A binder for the Chromadorea myosin-2 essential light chain faces a mixed chemical problem: covering a patch rich in leucine and phenylalanine while accommodating the charged side chains and exposed backbone around it.

Target sequence: MDDLADCREVFAYFDSKGDERISVQQVGDVLRALGQNPTEAEIHKCVGSFDREARLSFEDFVPIFQSVSKNREKHTVEEFVEGLSHFDKEGNGMINVAELRHLLTTLGERLSDEDVDQLLSGHNDSHGNVNISDFVRAVMNS

Starting minibinder, 66 residues: PPLSEEEYAEVFVVMAQEGYSESEIIEYAREEAGSPEDFELLLTLLMVALFVAFVIAIVKGERPNQ

Predicted structure:
Amino acid sequence: MDDLADCREVFAYFDSKGDERISVQQVGDVLRALGQNPTEAEIHKCVGSFDREARLSFEDFVPIFQSVSKNREKHTVEEFVEGLSHFDKEGNGMINVAELRHLLTTLGERLSDEDVDQLLSGHNDSHGNVNISDFVRAVMNS
Amino acid sequence: PPLSEEEYAEVFVVMAQEGYSESEIIEYAREEAGSPEDFELLLTLLMVALFVAFVIAIVKGERPNQ
């Protein structure tokens, strides 16, 4: 609730007309004032259902703020590498390909073995291991 | 521990896909952990789960429509 109280205060600051609304064009500025760093593409996605001349109430804005805040929980290469290092039995920066395949084919919506074969193309070494740092960087930069 | 490492990883992936925030998942992990060491392990598994979810999303949801 404290997060929404700050959100309301900032929203009210941008309501220069005093009609308890902001313009679609102000959404980015309000988000930045709330400490977010959305790209223009993220803003466009969030407001794409609104007419360019629409004025958004606080109730319209809150879901946009919450969506952008959720995306701000993005992670670094180093964070993902550290996580996968849990499976690095030898401490040499490698994960066994069978272990990586198991994770990708059994968790969540799961990839097929064919999907994993394509994904790991070029990453599997001659000993059946995958370099964790190289794989994470490749996935995150693709 | 109530669940295996793999079972916690699955729970975390499912929670993320159901729209739980990372903060909400961390709170669940805190409630499940019986020690600071267990909590640290669960956070490690959360990071693994988030990476797996990210890879799956790229392969299934962001494939180029070439």

Every structure and binding outcome here is predicted, not measured. At the outset, the binder's third helix lies against the hydrophobic patch, while its first helix meets target H86, H102 and the loop beginning at L107. Substitutions always refer to the binder.

## Design 1: F54R

With F54R, the design is expected to be a stronger binder and becomes the running best. In helix 3, F54 rests on target V139 and M140. Arginine keeps M140 and lies against target R72. Its long side chain may pack well enough to offset the repulsion between like charges.

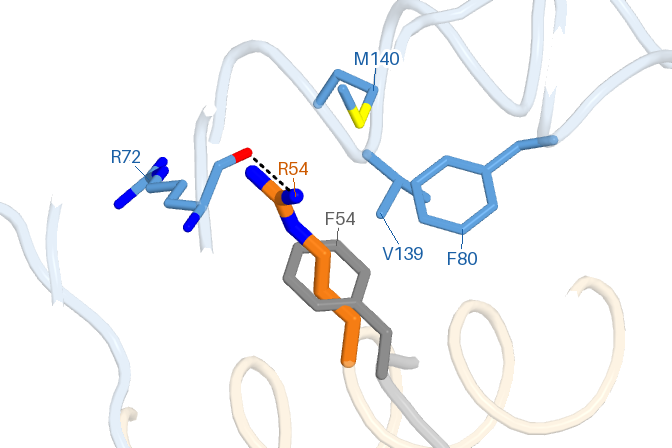
F54R, with the old side chain in gray, the new in orange, and target R72, V139 and M140 in blue. In every panel, a dashed line is a polar contact in that particular model; some don't hold up in repeat predictions, and the text doesn't count them.

## Design 2: S21L

S21L scores about level with the running best and is not kept. Serine and leucine alike only graze target K45 from this loop, so the added hydrophobic surface apparently finds little to cover.

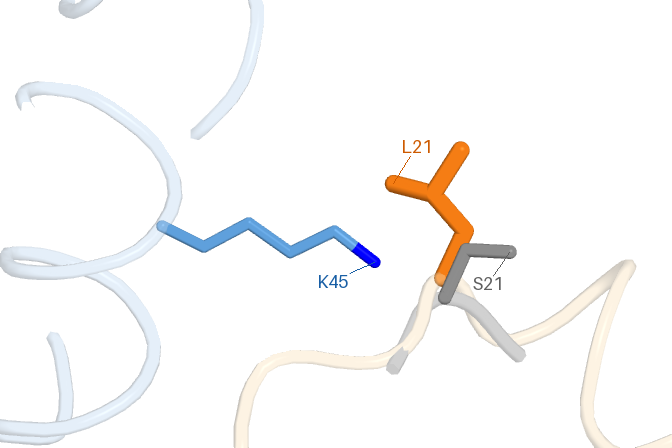
S21L beside target K45.

## Design 3: R54W, K60F

Together, R54W and K60F have a negative predicted effect and are dropped. Tryptophan loses the contact with target R72 and only brushes V139 and M140. Farther along helix 3, phenylalanine still meets target L111 but cannot reproduce lysine's hydrogen bonds to the E109 and R110 backbone. Either loss could matter.

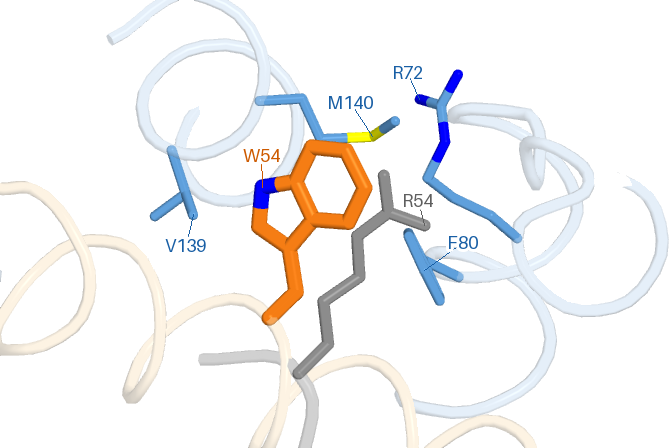
R54W with target R72, V139 and M140.

## Design 4: E10D, Q17E

The helix 1 pair E10D and Q17E scores above the running best, and both carry forward. The shorter D10 preserves contact with target L107 and a hydrogen bond to the G108 backbone. Binder E17 keeps its bond to the target's E109 backbone and adds packing on G108, although it brings negative charge near E109. A closer fit to this loop is plausible, but neither substitution can be credited alone.

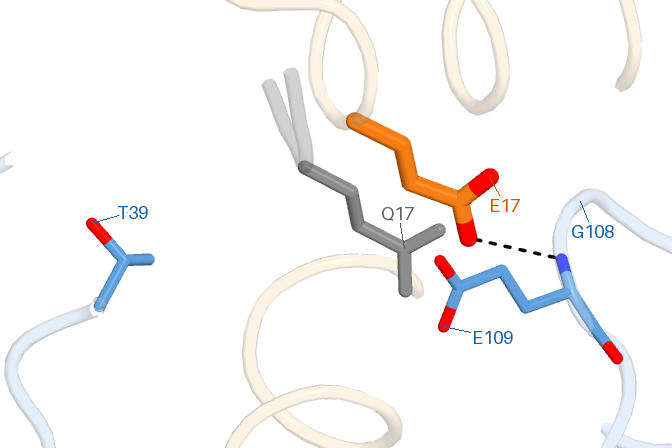
Q17E with target T39, G108 and E109.

## Design 5: E6D, E18R

The predicted effect of E6D with E18R, both in helix 1, is roughly neutral, so the running best stands. Aspartate keeps the hydrogen bond to target H102 but no longer packs against it. Position 18 has no lasting target contact with either charge.

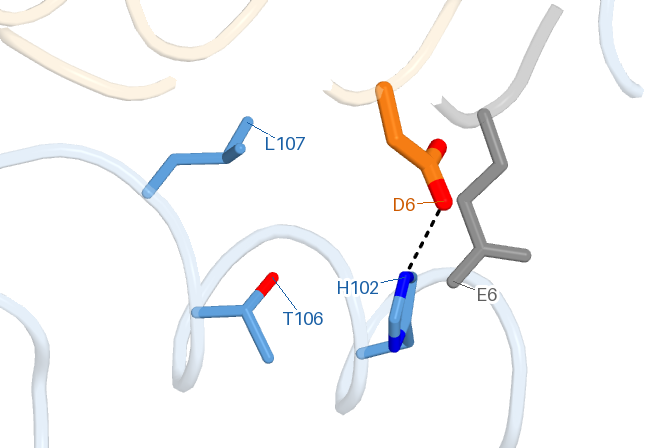
E6D with target H102, T106 and L107.

## Design 6: E6D

E6D alone scores about the same as the running best and is not adopted. Again the hydrogen bond to target H102 survives without the packing, suggesting that glutamate's extra methylene contributes little.

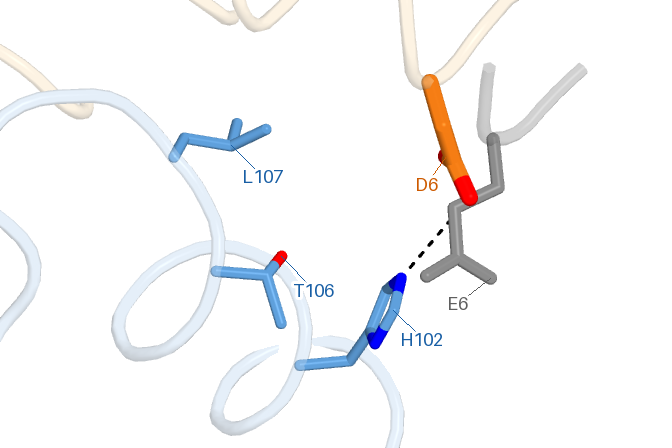
E6D near target H102 and T106.

## Design 7: E5H, L50I, R54D, V59N

Combining E5H, L50I, R54D and V59N is expected to give a weaker binder, and none is kept. In helix 1, histidine gives up the hydrogen bond to target H86. In helix 3, isoleucine trades target H75 for F80, and asparagine puts a polar amide against target L111. Binder R63 also loses its salt bridge to target D115. Aspartate does form a salt bridge with target R72, but an attractive charge pair does not guarantee a net gain.

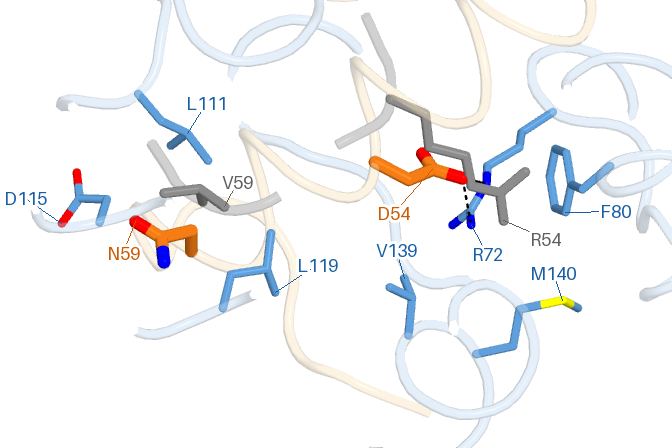
R54D and V59N with target R72, L111 and D115.

## Design 8: E17Q, R54Y

E17Q with R54Y scores below the running best and is set aside. Glutamine removes the like-charge pairing with target E109 but loses packing on G108. Tyrosine sits on target V139 and M140, as the original phenylalanine does, forfeiting arginine's packing on R72 and the hydrogen bond it now makes to that residue's backbone. These contacts may be worth more than the relief from repulsion.

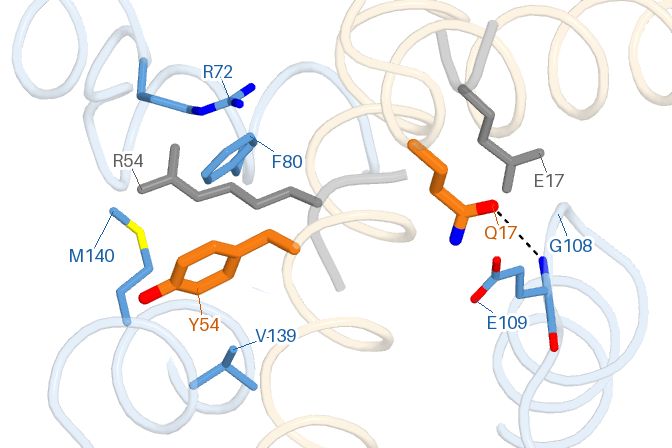
R54Y and E17Q with target R72, G108, E109, V139 and M140.

## Design 9: E6D, A9M, I25M, L50H

The predicted effect of E6D, A9M, I25M and L50H is positive, and all four enter the running best. In helix 1, A9 touches only target L107, whereas the long, flexible methionine also reaches F87 and L103. Binder H50 keeps target H75 and adds F80, though binder E22 loses its hydrogen bond to H75. Position 25, in helix 2, makes no sustained target contact, and E6D is neutral alone. Broader packing at 9, 50 or both is thus the likeliest explanation.

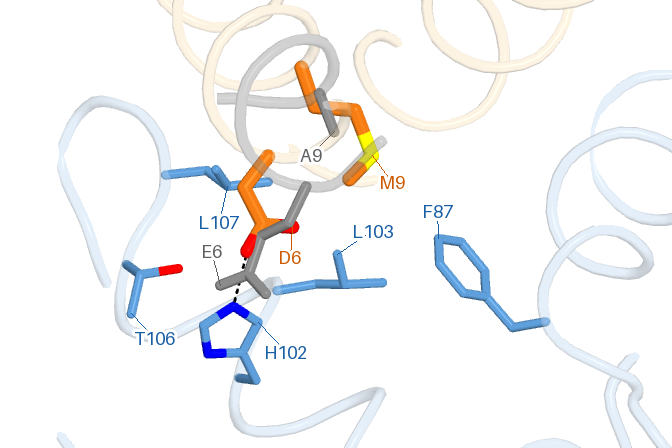
E6D and A9M with target F87, H102, L103 and L107.

## Design 10: V48W, I56M

With V48W and I56M, the design scores far below the running best and is discarded. In helix 3, V48 fits against target G83, L84 and F87. Tryptophan leaves G83 and extends to L103, L104 and L107, while binder M56 retains target L111. Meanwhile, helix 1 loses contacts with target H102, G108 and E109. The bulky ring may gain its packing by crowding its neighbors.

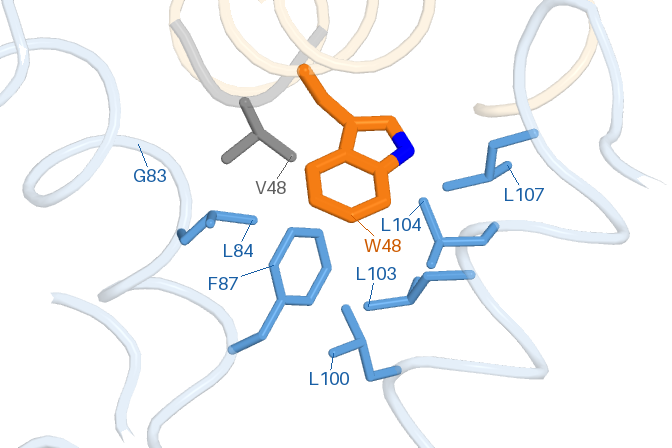
V48W among target G83, L84, F87, L103, L104 and L107.

## Design 11: E18M, R54E, V55M, R63H

A design carrying E18M, R54E, V55M and R63H is expected to be a much weaker binder and is not retained. Glutamate pairs with the charge of target R72 but loses the backbone hydrogen bond and M140. Binder M55 loses target L119, and H63, just beyond helix 3, gives up the salt bridge to target D115. Position 18 stays marginal. The losses probably outweigh the new charge pair.

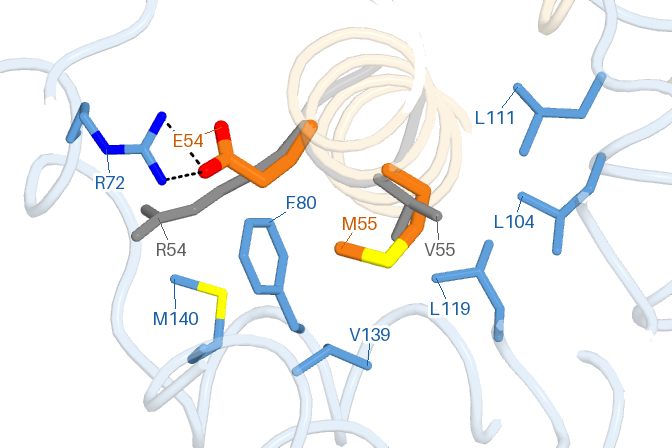
V55M and R54E with target R72, L104, L119, V139 and M140.

## Design 12: L45H, R54W, A57Q, K60Y

In helix 3, L45H, R54W, A57Q and K60Y have a strongly negative predicted effect, leaving the running best unchanged. The aromatics at 54 and 60 preserve packing but lose hydrogen bonds to the target backbone at R72 and E109. Glutamine loses alanine's contact with target T39, and position 45 still only skims target H86. Binder V48 also separates from target L84, so the damage may be spread along the helix.

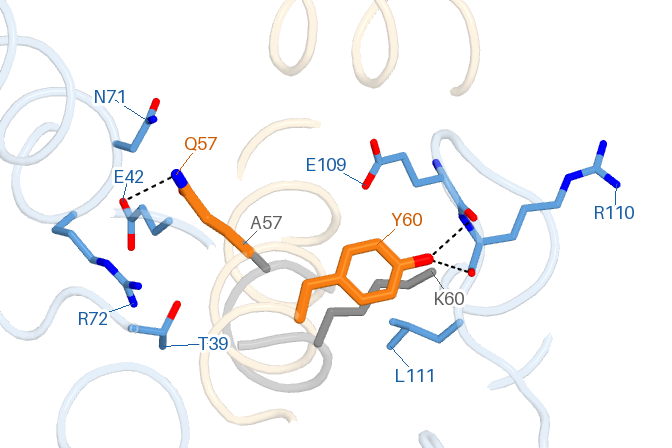
K60Y and A57Q with target T39, E42, E109, R110 and L111.

## Design 13: V13N, E18G, V48L, R63P

The set V13N, E18G, V48L and R63P scores far below the running best and is rejected. Asparagine replaces valine's packing on target L107 and G108 with backbone hydrogen bonds to T106 and G108. Leucine keeps the same partners, proline removes the salt bridge to target D115, and glycine may loosen helix 1. The binder shifts, pulling its M9 from target F87 and its D10 from target L107 and G108. No single cause can be isolated.

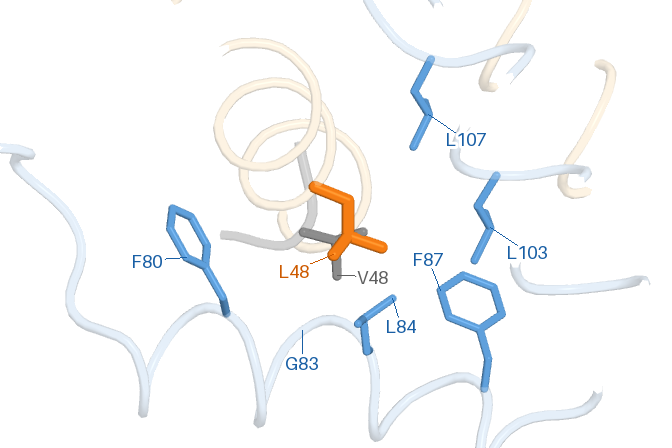
V48L with target G83, L84 and F87.

## Design 14: E18V, Q66M

E18V and Q66M make little predicted difference and are not carried forward. Position 18 still only grazes target A41, and the binder's terminal residue finds no stable partner, so there seems little to gain or lose.

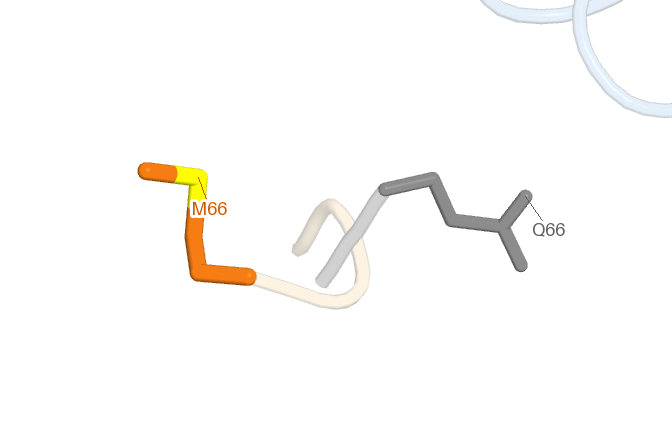
Q66M, with the old binder overlaid on the new pose and no target residue near enough to draw.

## Design 15: V13F

V13F is expected to make a weaker binder, so valine stays. Valine contacts target L107 and G108, but phenylalanine meets only G108. Binder D10 and E17 also lose contacts with this loop, and gains elsewhere, including a salt bridge from binder E22 to target K74, do not compensate. The ring is probably too large for helix 1 to sit close.

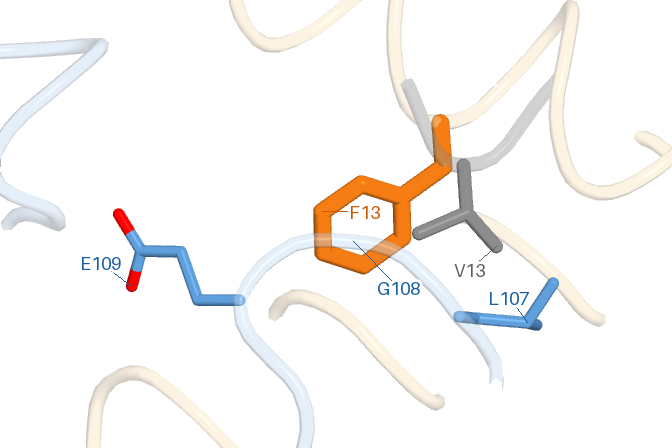
V13F against target L107, G108 and E109.

## Design 16: E5Y, E18L, G19Y, L41Y

For E5Y, E18L, G19Y and L41Y, the predicted effect is strongly negative, and all are dropped. Position 5 switches its hydrogen bond from target H86 to E99, position 18 drifts from target A41, and loop position 19 loses its backbone bond to target K45. Although Y41 in helix 3 gains packing on target H86, helix 1 loses contacts with target H102, F87 and L107. The added bulk may unseat that helix.

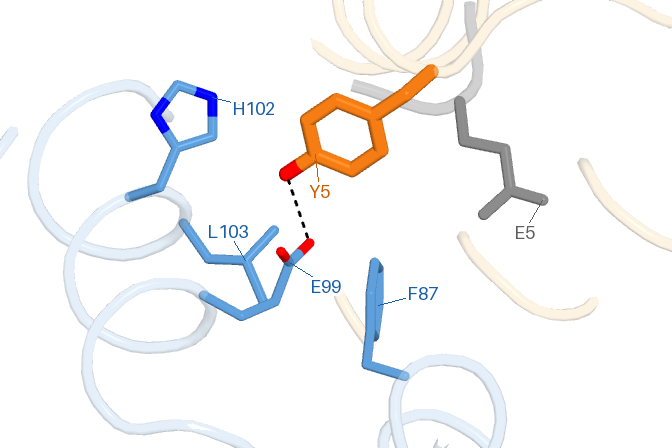
E5Y with target F87, E99, H102 and L103, with the old binder overlaid on the new pose.

## What this target wants

The overall best is design 9, expected to be a much stronger binder than the start. It carries E6D, A9M, E10D, Q17E, I25M, L50H and F54R.

Final sequence: PPLSEDEYMDVFVVMAEEGYSESEMIEYAREEAGSPEDFELLLTLLMVAHFVARVIAIVKGERPNQ

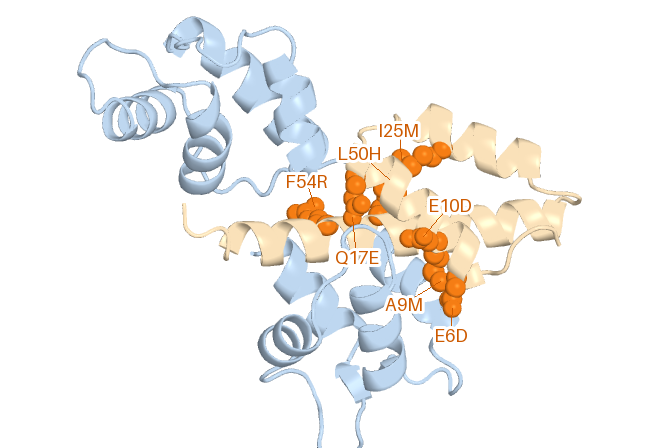
The final complex, with the target pale blue, the binder pale orange and the substituted side chains as orange spheres.

The predictions favor a hydrophobic face on binder helix 3, formed by M47, V48, F51, V52, V55, I56 and V59, with H50 alongside. On helix 1, they favor a compact V13 against the target's L107 loop and, as part of a combination, the longer reach of M9.

Around this core, the favored design uses binder D10, E17, R54 and K60 to hydrogen-bond to the target backbone, acids at 5 and 6 to meet target histidines, and R63 to pair with target D115. Arginine is preferred at 54 despite the nearby positive charge, though only its comparison with phenylalanine is isolated.

The predictions argue against an aromatic at 13 and, from combined substitutions only, against extra bulk at 48, aromatics at 60 and losing R63. Changes at the peripheral positions 18, 21 and 66 show no sign of benefit.